Biochemist: Which surface of this Gp37 protein from Ktedonobacterales does the minibinder cover? Here are the sequences.

Target: MTEYPVDSPFLPGDALVGPIIRQIAAIIRQQVAGVSIVYETPPDAPPEHNGVLLALSGFRIISDTNGKLLVSVRVGVRHMIRRASFDENIAEAYAYIMPYLQAFSAWRNQTLNGLARQVTPTHGGVTQLVASGQTFVCLIVNLDVLTEFNIPTS

Starting binder: MLSERLRRLIRIALRMLGYPNPEYIYRRDGQVIVVLPRPPWLPRGPRRIEIDEKSYEVRFVDPYD

Here is the predicted structure of the unmutated complex.
Amino acid sequence: MTEYPVDSPFLPGDALVGPIIRQIAAIIRQQVAGVSIVYETPPDAPPEHNGVLLALSGFRIISDTNGKLLVSVRVGVRHMIRRASFDENIAEAYAYIMPYLQAFSAWRNQTLNGLARQVTPTHGGVTQLVASGQTFVCLIVNLDVLTEFNIPTS
Amino acid sequence: MLSERLRRLIRIALRMLGYPNPEYIYRRDGQVIVVLPRPPWLPRGPRRIEIDEKSYEVRFVDPYD
Repeated sequence: MTEYPVDSPFLPGDALVGPIIRQIAAIIRQQVAGVSIVYETPPDAPPEHNGVLLALSGFRIISDTNGKLLVSVRVGVRHMIRRASFDENIAEAYAYIMPYLQAFSAWRNQTLNGLARQVTPTHGGVTQLVASGQTFVCLIVNLDVLTEFNIPTS
Repeated sequence: MLSERLRRLIRIALRMLGYPNPEYIYRRDGQVIVVLPRPPWLPRGPRRIEIDEKSYEVRFVDPYD
């Protein structure tokens, strides 16, 4: 049957990557100064200033041996800066680049507390977003998470 | 029709996202497109999954992309 029996929400404990998302959020809360809140799921209202959205961006199967999967999962970190002055907001966003890269390059964080073989922060960008009539400057940091899943074949 | 490999990738992707079923699936420009429902608890989550039929890379497309 082609049914897709996954648990309902994209929250910890119910999804393959839930624990990984929780650990990334914990690292951000503890090690990136200035973050106001970390949203492990998208909010139903405009994000707070210096709020951080986490999202799955994709994955690639590196190897699959009888359902033992080696997978590279990409998690997007979106640091939201509520726009007040475009020059200062862009500079503010750039100032957060190194804190994220330092946090996710640190040896103590490489295995995400045993959930991964390696996490690699990759290129970021700064963009503008409009959400609910509010303009945000958004810093994007991509995290490539090399991990293993055991998903039975068939 | 979808190969067994593509069906498996769809199941893995849906499990990673916590969705039980897609809304519908189609092919376009060498990609398999999996349209996702918009559940109340994930109002700004990905709207679709895109799987490249040559590389088998999986991308989650959301409103901010």

Structural biologist: A largely hydrophobic patch around the target strand bearing Phe59, plus neighboring loops. The binder lays its first helix on the patch and pairs its fourth strand with the target's. Every structure and verdict here is a prediction, with no measurement behind it.

Biochemist: Take the binder mutations R11Y+A13R. Arg11 grazes the target's Ser154, and Ala13 rests on its Phe59.

Structural biologist: The calculation strongly disfavors this mutant and finds no reliable pose. Arginine may be too large for alanine's space, though either mutation could be responsible.

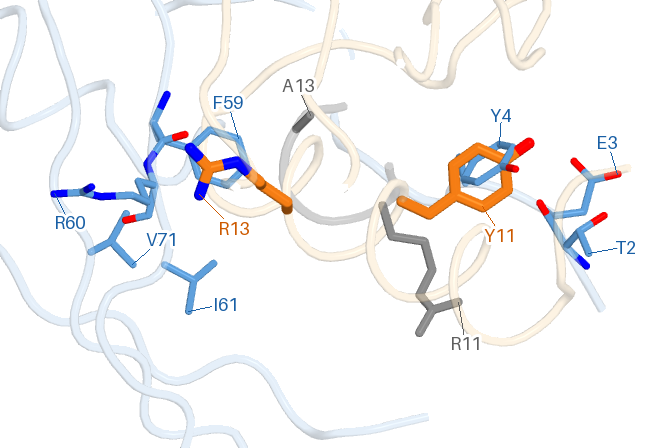
R11Y+A13R overlaid on the earlier pose near target Tyr4, Phe59 and Ile61, with old side chains gray, new ones orange and target residues blue. Throughout, dashed lines are the polar contacts of just the one model drawn; only those that persist from model to model count as bonds in the text.

Biochemist: What about L9K+V58Y? Leu9 touches target Phe59 and Ile61; Val58 lies against that phenylalanine and hydrogen-bonds to its backbone.

Structural biologist: A much weaker binder is expected, with no dependable placement. Lysine would bring charge into a greasy contact, although the tyrosine could also contribute.

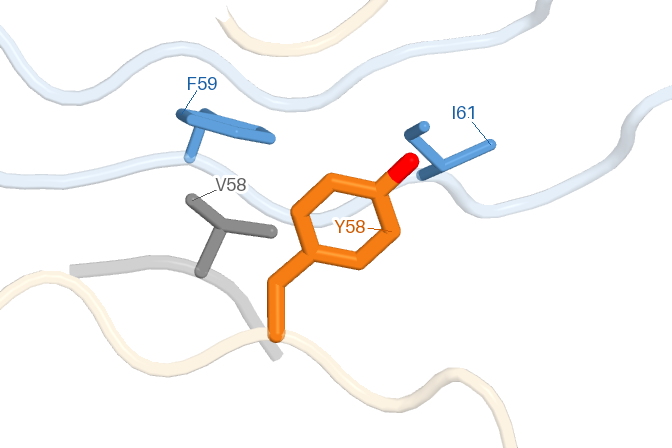
V58Y beside target Phe59 and Ile61.

Biochemist: And L9E+I12F? Ile12, next to Leu9 on the helix face, sits among target Phe59, Leu69 and Ile151.

Structural biologist: The modelled interface deteriorates sharply, leaving the pose uncertain. Burying a carboxylate is costly, and phenylalanine may crowd the space isoleucine fills.

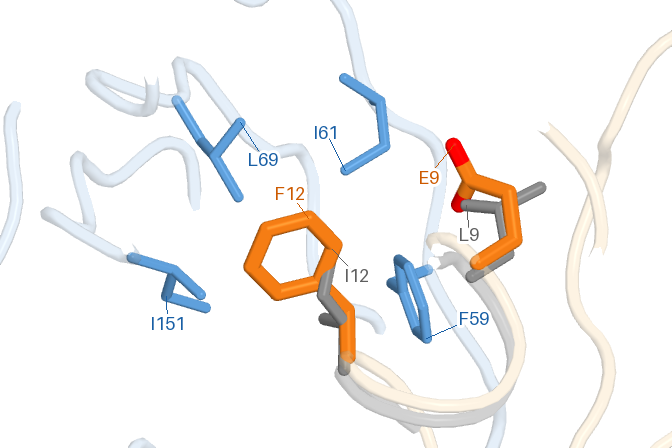
L9E+I12F overlaid on the earlier pose, with target Phe59, Ile61, Leu69 and Ile151.

Biochemist: V58Y returns in L42V+V58Y. Loop residue Leu42 leans on target Phe10 and Pro42.

Structural biologist: The calculation disfavors it. Val42 has no lasting contact, while Tyr58 keeps the backbone bond and reaches target Ile61. The binder shifts, and its Leu9 leaves target Phe59 and Ile61, perhaps displaced by the ring. Since a pose survives, lysine looks the likelier culprit in L9K+V58Y.

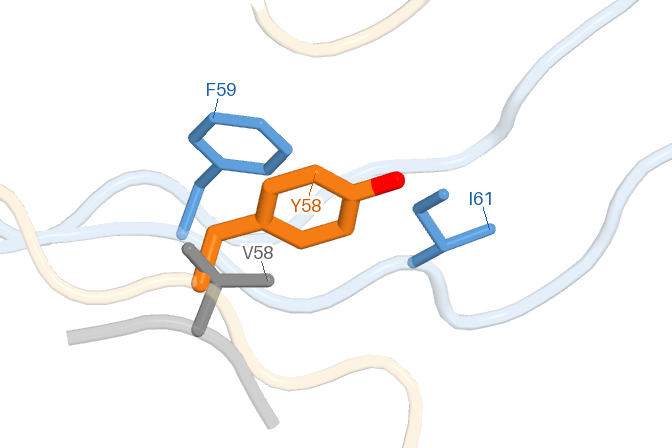
V58Y with target Phe59 and Ile61.

Biochemist: How does Y19S+P63E fare? Both are in loops: Tyr19 brushes target Tyr4 and Val6, and Pro63 has no regular partner.

Structural biologist: The modelled interface improves, making this the current lead. Ser19 only skims target Tyr4 and Asp14, and Glu63 makes no consistent contact, so the contacts don't explain the gain.

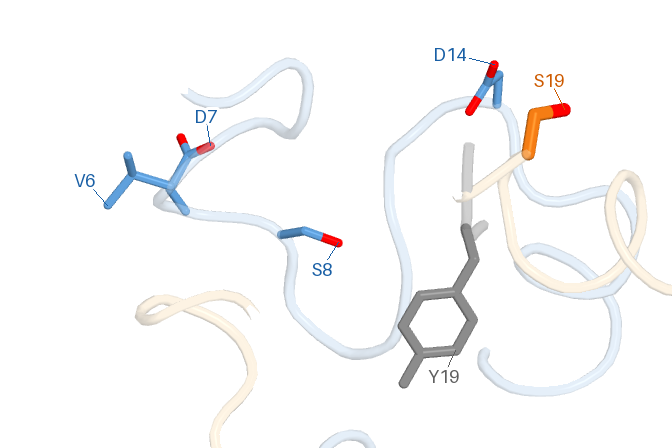
Y19S near target Val6, Asp7, Ser8 and Asp14.

Biochemist: Building on that, G18D+D62E? Both are loop residues: Gly18 lightly touches target Asp14 and Ala15, and Asp62 forms a salt bridge with target Arg78.

Structural biologist: It is expected to be a weaker binder. Asp18 grazes target Pro12, and Glu62 keeps the bridge, but the pose moves and binder Tyr64 leaves target Leu53 and Ala131. The longer acid may reposition its loop.

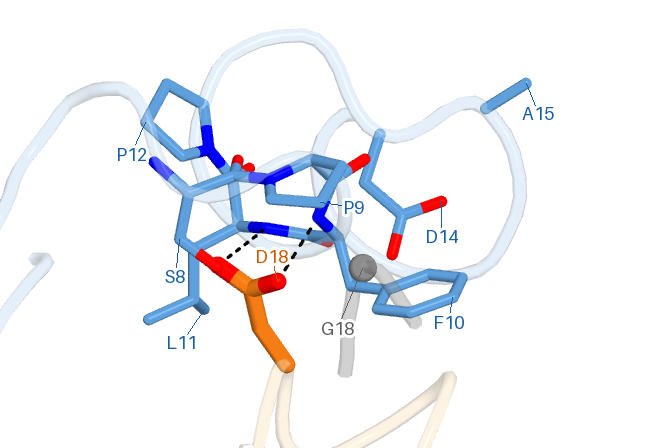
G18D beside target Pro12, Asp14 and Ala15.

Biochemist: Consider A13L+S19F. Ala13 meets target Phe59, while Ser19 just reaches target Tyr4 and Asp14.

Structural biologist: This is heavily disfavored by the calculation, and no trustworthy pose emerges. Position 19 accommodated tyrosine originally, so I suspect crowding at 13.

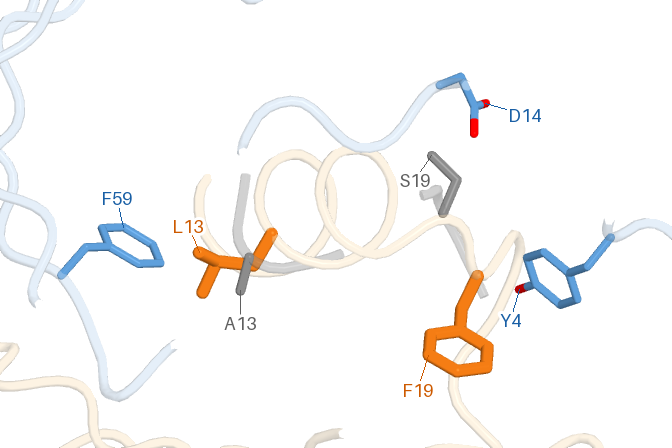
A13L+S19F overlaid on the earlier pose, with target Tyr4, Asp14 and Phe59.

Biochemist: What happens with G45M+D62V? Loop residue Gly45 skims target Pro42, and Asp62 pairs with target Arg78.

Structural biologist: The modelled interface deteriorates. Neither new residue holds a contact, the binder shifts, and its Tyr64 again leaves target Leu53 and Ala131. Valine cannot form the salt bridge, which may have steadied that loop.

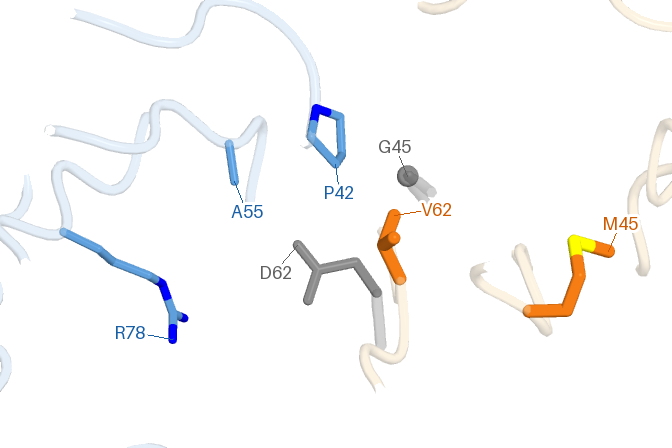
G45M+D62V with target Pro42, Ala55 and Arg78.

Biochemist: Now R8L+A13V, both in the helix. Arg8 forms a salt bridge with target Asp64, hydrogen-bonds to the backbone of target Ile151 and Pro152, and rests on target Thr153.

Structural biologist: The prediction is a far weaker binder without a settled pose. Leucine cannot make those polar bonds, and valine adds bulk where Ala13 meets target Phe59. Either might suffice.

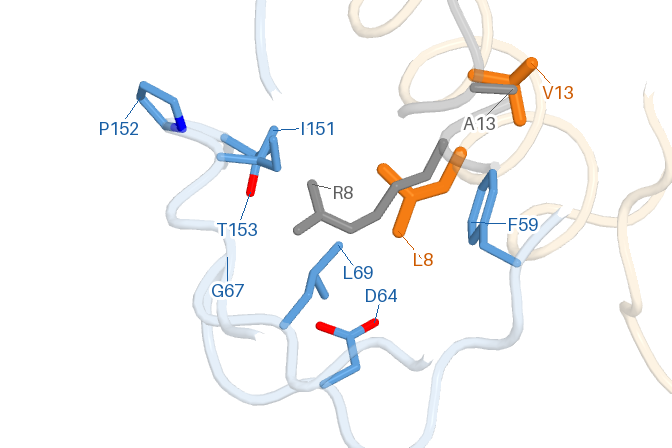
R8L+A13V with target Phe59, Asp64, Ile151, Pro152 and Thr153.

Biochemist: In the binder's strand, E57D+F60L? Glu57 lies against target Arg60. Phe60 covers target Leu56 through Phe59, with a backbone bond to target Ser57.

Structural biologist: The modelled interface is about as good as the current lead's. Asp57 forms a salt bridge with target Arg60; Leu60 covers less but retains the backbone bond. Strand pairing may matter more than the ring, or the mutations may offset each other.

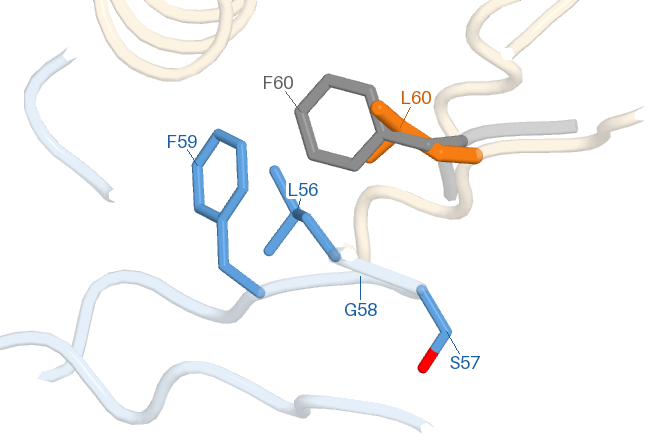
F60L along target Leu56, Ser57, Gly58 and Phe59.

Biochemist: And L17F+D62E? Leu17, ending the helix, brushes target Pro12, Ala15 and Leu56; Asp62 bridges to target Arg78.

Structural biologist: The calculation disfavors this by a wide margin. Phe17 settles on target Leu56, but the pose shifts, Glu62 loses the bridge, and binder Tyr64 leaves target Leu53 and Ala131. That recurring loss points toward position 62.

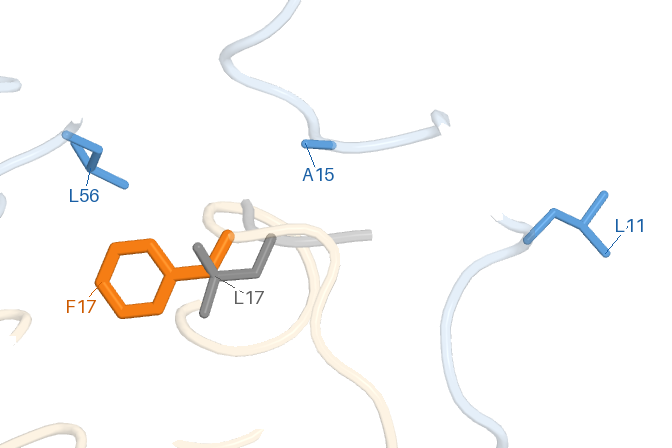
L17F near target Leu11, Ala15 and Leu56.

Biochemist: In the loops, P20A+R44H? Pro20 touches target Tyr4. Arg44 lies on target Pro42 and hydrogen-bonds to target Ser132 and the backbone of target Pro43.

Structural biologist: Predicted binding hardly changes. Ala20 loses its contact, and His44 keeps only target Pro42. Those hydrogen bonds may add little because water competes for them.

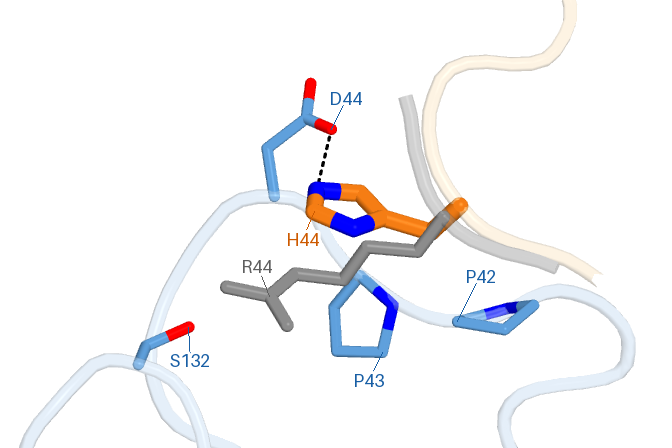
R44H with target Pro42, Pro43, Asp44 and Ser132.

Biochemist: How about P20Y+N21K? Besides Pro20's contact, Asn21 grazes target Glu3 and Tyr4.

Structural biologist: The calculation has no real preference. The pose moves and neither new residue finds a stable partner, suggesting this loop contributes little.

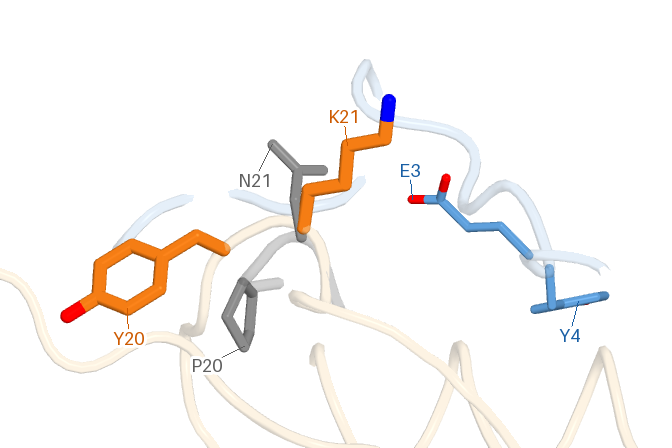
P20Y+N21K near target Glu3 and Tyr4.

Biochemist: Then R15F+W41M? Helix residue Arg15 lies against target Leu16 and shares a backbone bond with it; loop residue Trp41 touches target Thr2.

Structural biologist: The modelled interface holds roughly level despite a shift. Phe15 stays on target Leu16 without the bond, and Met41 loses contact. Neither original side chain seems essential.

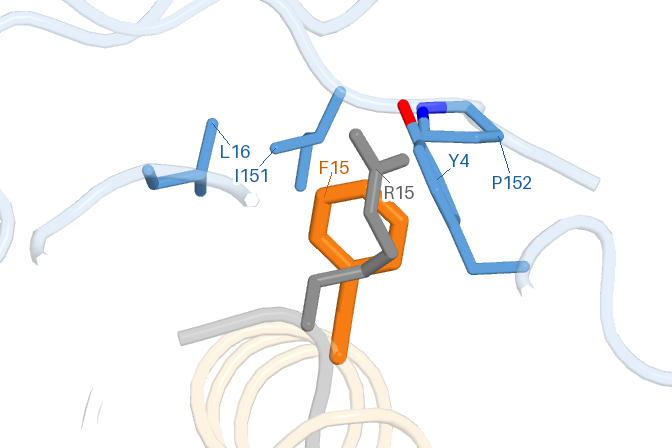
R15F with target Tyr4, Leu16, Ile151 and Pro152.

Biochemist: What of R11L+L17W? Arg11 now skims target Thr153, and Leu17 has its light contacts around target Leu56.

Structural biologist: Similar binding is expected. Leu11 has no steady partner, Trp17 rests on target Leu56, and in the shifted pose binder Met16 gains backbone bonds to target Leu16 and Val17. Room for tryptophan further implicates the glutamate in L17F+D62E.

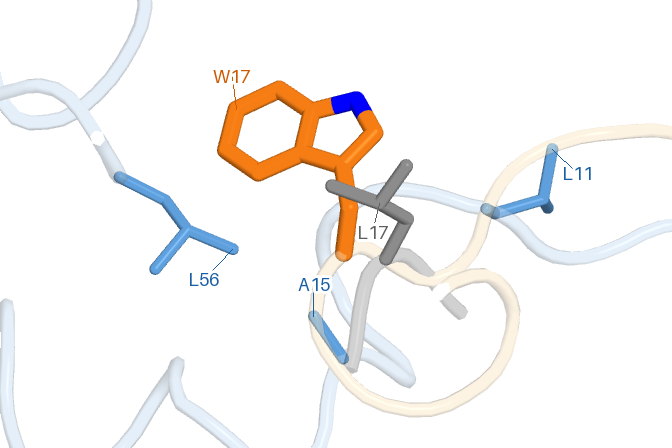
L17W beside target Leu11, Ala15 and Leu56.

Biochemist: And L42A+D65S? Leu42 has no persistent contact in the current lead, while terminal Asp65 forms a salt bridge with target Arg78.

Structural biologist: This is favored by the calculation and becomes the current lead. Ala42 also lacks a partner, Ser65 merely brushes target Arg78, and binder Arg44 loses its bond to target Pro43. The terminal bridge appears dispensable, but the gain has no evident contact behind it.

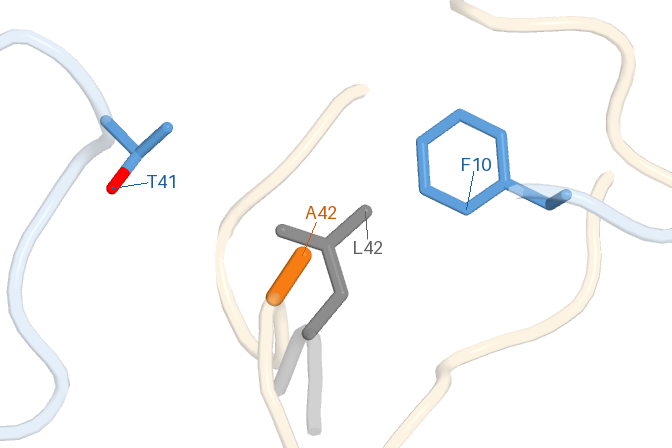
L42A near target Phe10 and Thr41.

Biochemist: From there, R8N+G18W? Arg8 engages target Asp64, Ile151 and Thr153; Gly18 grazes target Pro9, Phe10, Asp14 and Ala15.

Structural biologist: A weaker binder is expected. Trp18 gains contact with target Tyr4, Pro5 and Pro12, but Asn8 holds nothing, and binder Arg15 loses its backbone bond to target Leu16. The new packing probably cannot replace arginine's reach and charge, though tryptophan may itself interfere.

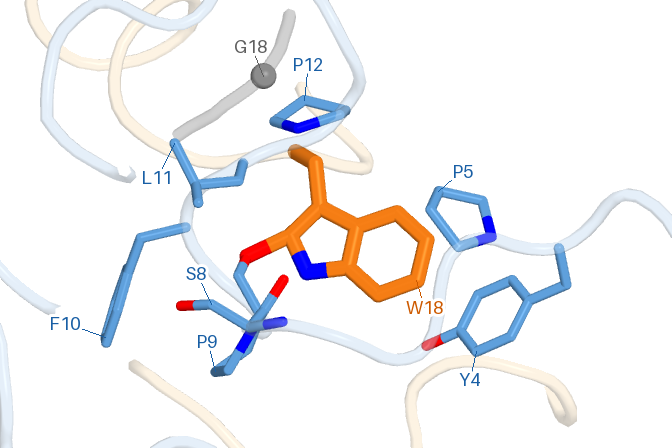
G18W among target Tyr4, Pro5, Phe10 and Pro12.

Biochemist: Take L14T+D62E. Helix residue Leu14 now lacks a regular target contact, and Asp62 still pairs with target Arg78.

Structural biologist: The modelled interface deteriorates badly. Thr14 has no partner either, and Glu62 keeps the bridge, yet binder Tyr64 leaves target Arg78 and Ala131. Charge alone seems insufficient at 62, although threonine could also destabilize the helix.

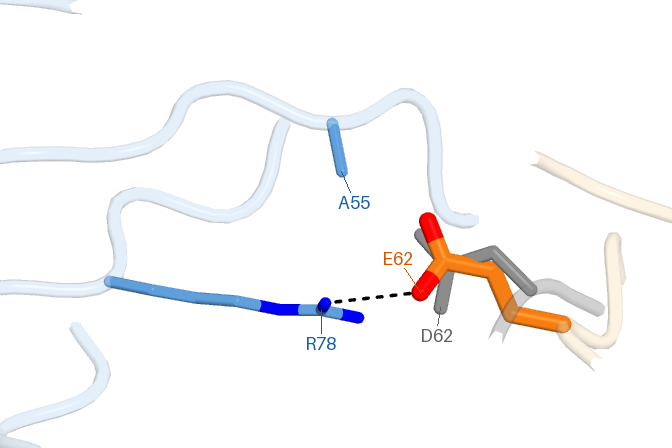
D62E with target Ala55 and Arg78.

Biochemist: What about L2V+R15S? Leu2, near the terminus, has no lasting contact; Arg15 engages target Leu16.

Structural biologist: The calculation rates it about even with the current lead. Val2 stays clear, and Ser15 preserves both the packing and the backbone bond to target Leu16, which needs no particular side chain.

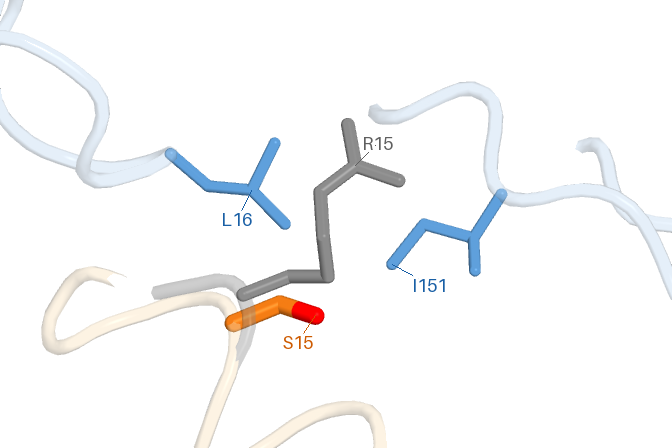
R15S near target Leu16 and Ile151.

Biochemist: Which design comes out best overall?

Structural biologist: The one carrying Y19S+P63E+L42A+D65S. It has a confidently predicted interface and is expected to be a much stronger binder than the start.

Final binder: MLSERLRRLIRIALRMLGSPNPEYIYRRDGQVIVVLPRPPWAPRGPRRIEIDEKSYEVRFVDEYS

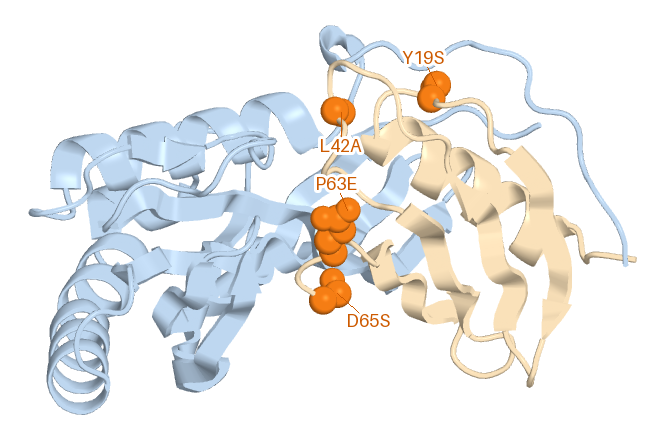
The final complex, with the target pale blue, the binder pale orange and side chains differing from the start as orange spheres.

Biochemist: So what does this target want?

Structural biologist: The predictions favor a hydrophobic helix face, binder Leu9, Ile12, Ala13 and Met16, over target Phe59, Ile61, Leu69, Phe149 and Ile151. Beside it, binder Arg8 supplies a long positive side chain for target Asp64. Binder Val58 and Phe60 pair with the target strand, with leucine tolerated at 60 alongside E57D. A short acid at binder position 62 meets target Arg78 and appears to keep binder Tyr64 against target Leu53 and Ala131.

Because the mutations come in pairs, individual blame is inferred. Still, the predictions argue against charge at binder position 9, extra bulk at 12, 13 or 58, and replacing Arg8 or Asp62, even the latter with glutamate. Binder positions 15, 20, 21, 41 and 44 look permissive, and the favored mutants put small residues at peripheral positions 19, 42 and 65, with glutamate at 63.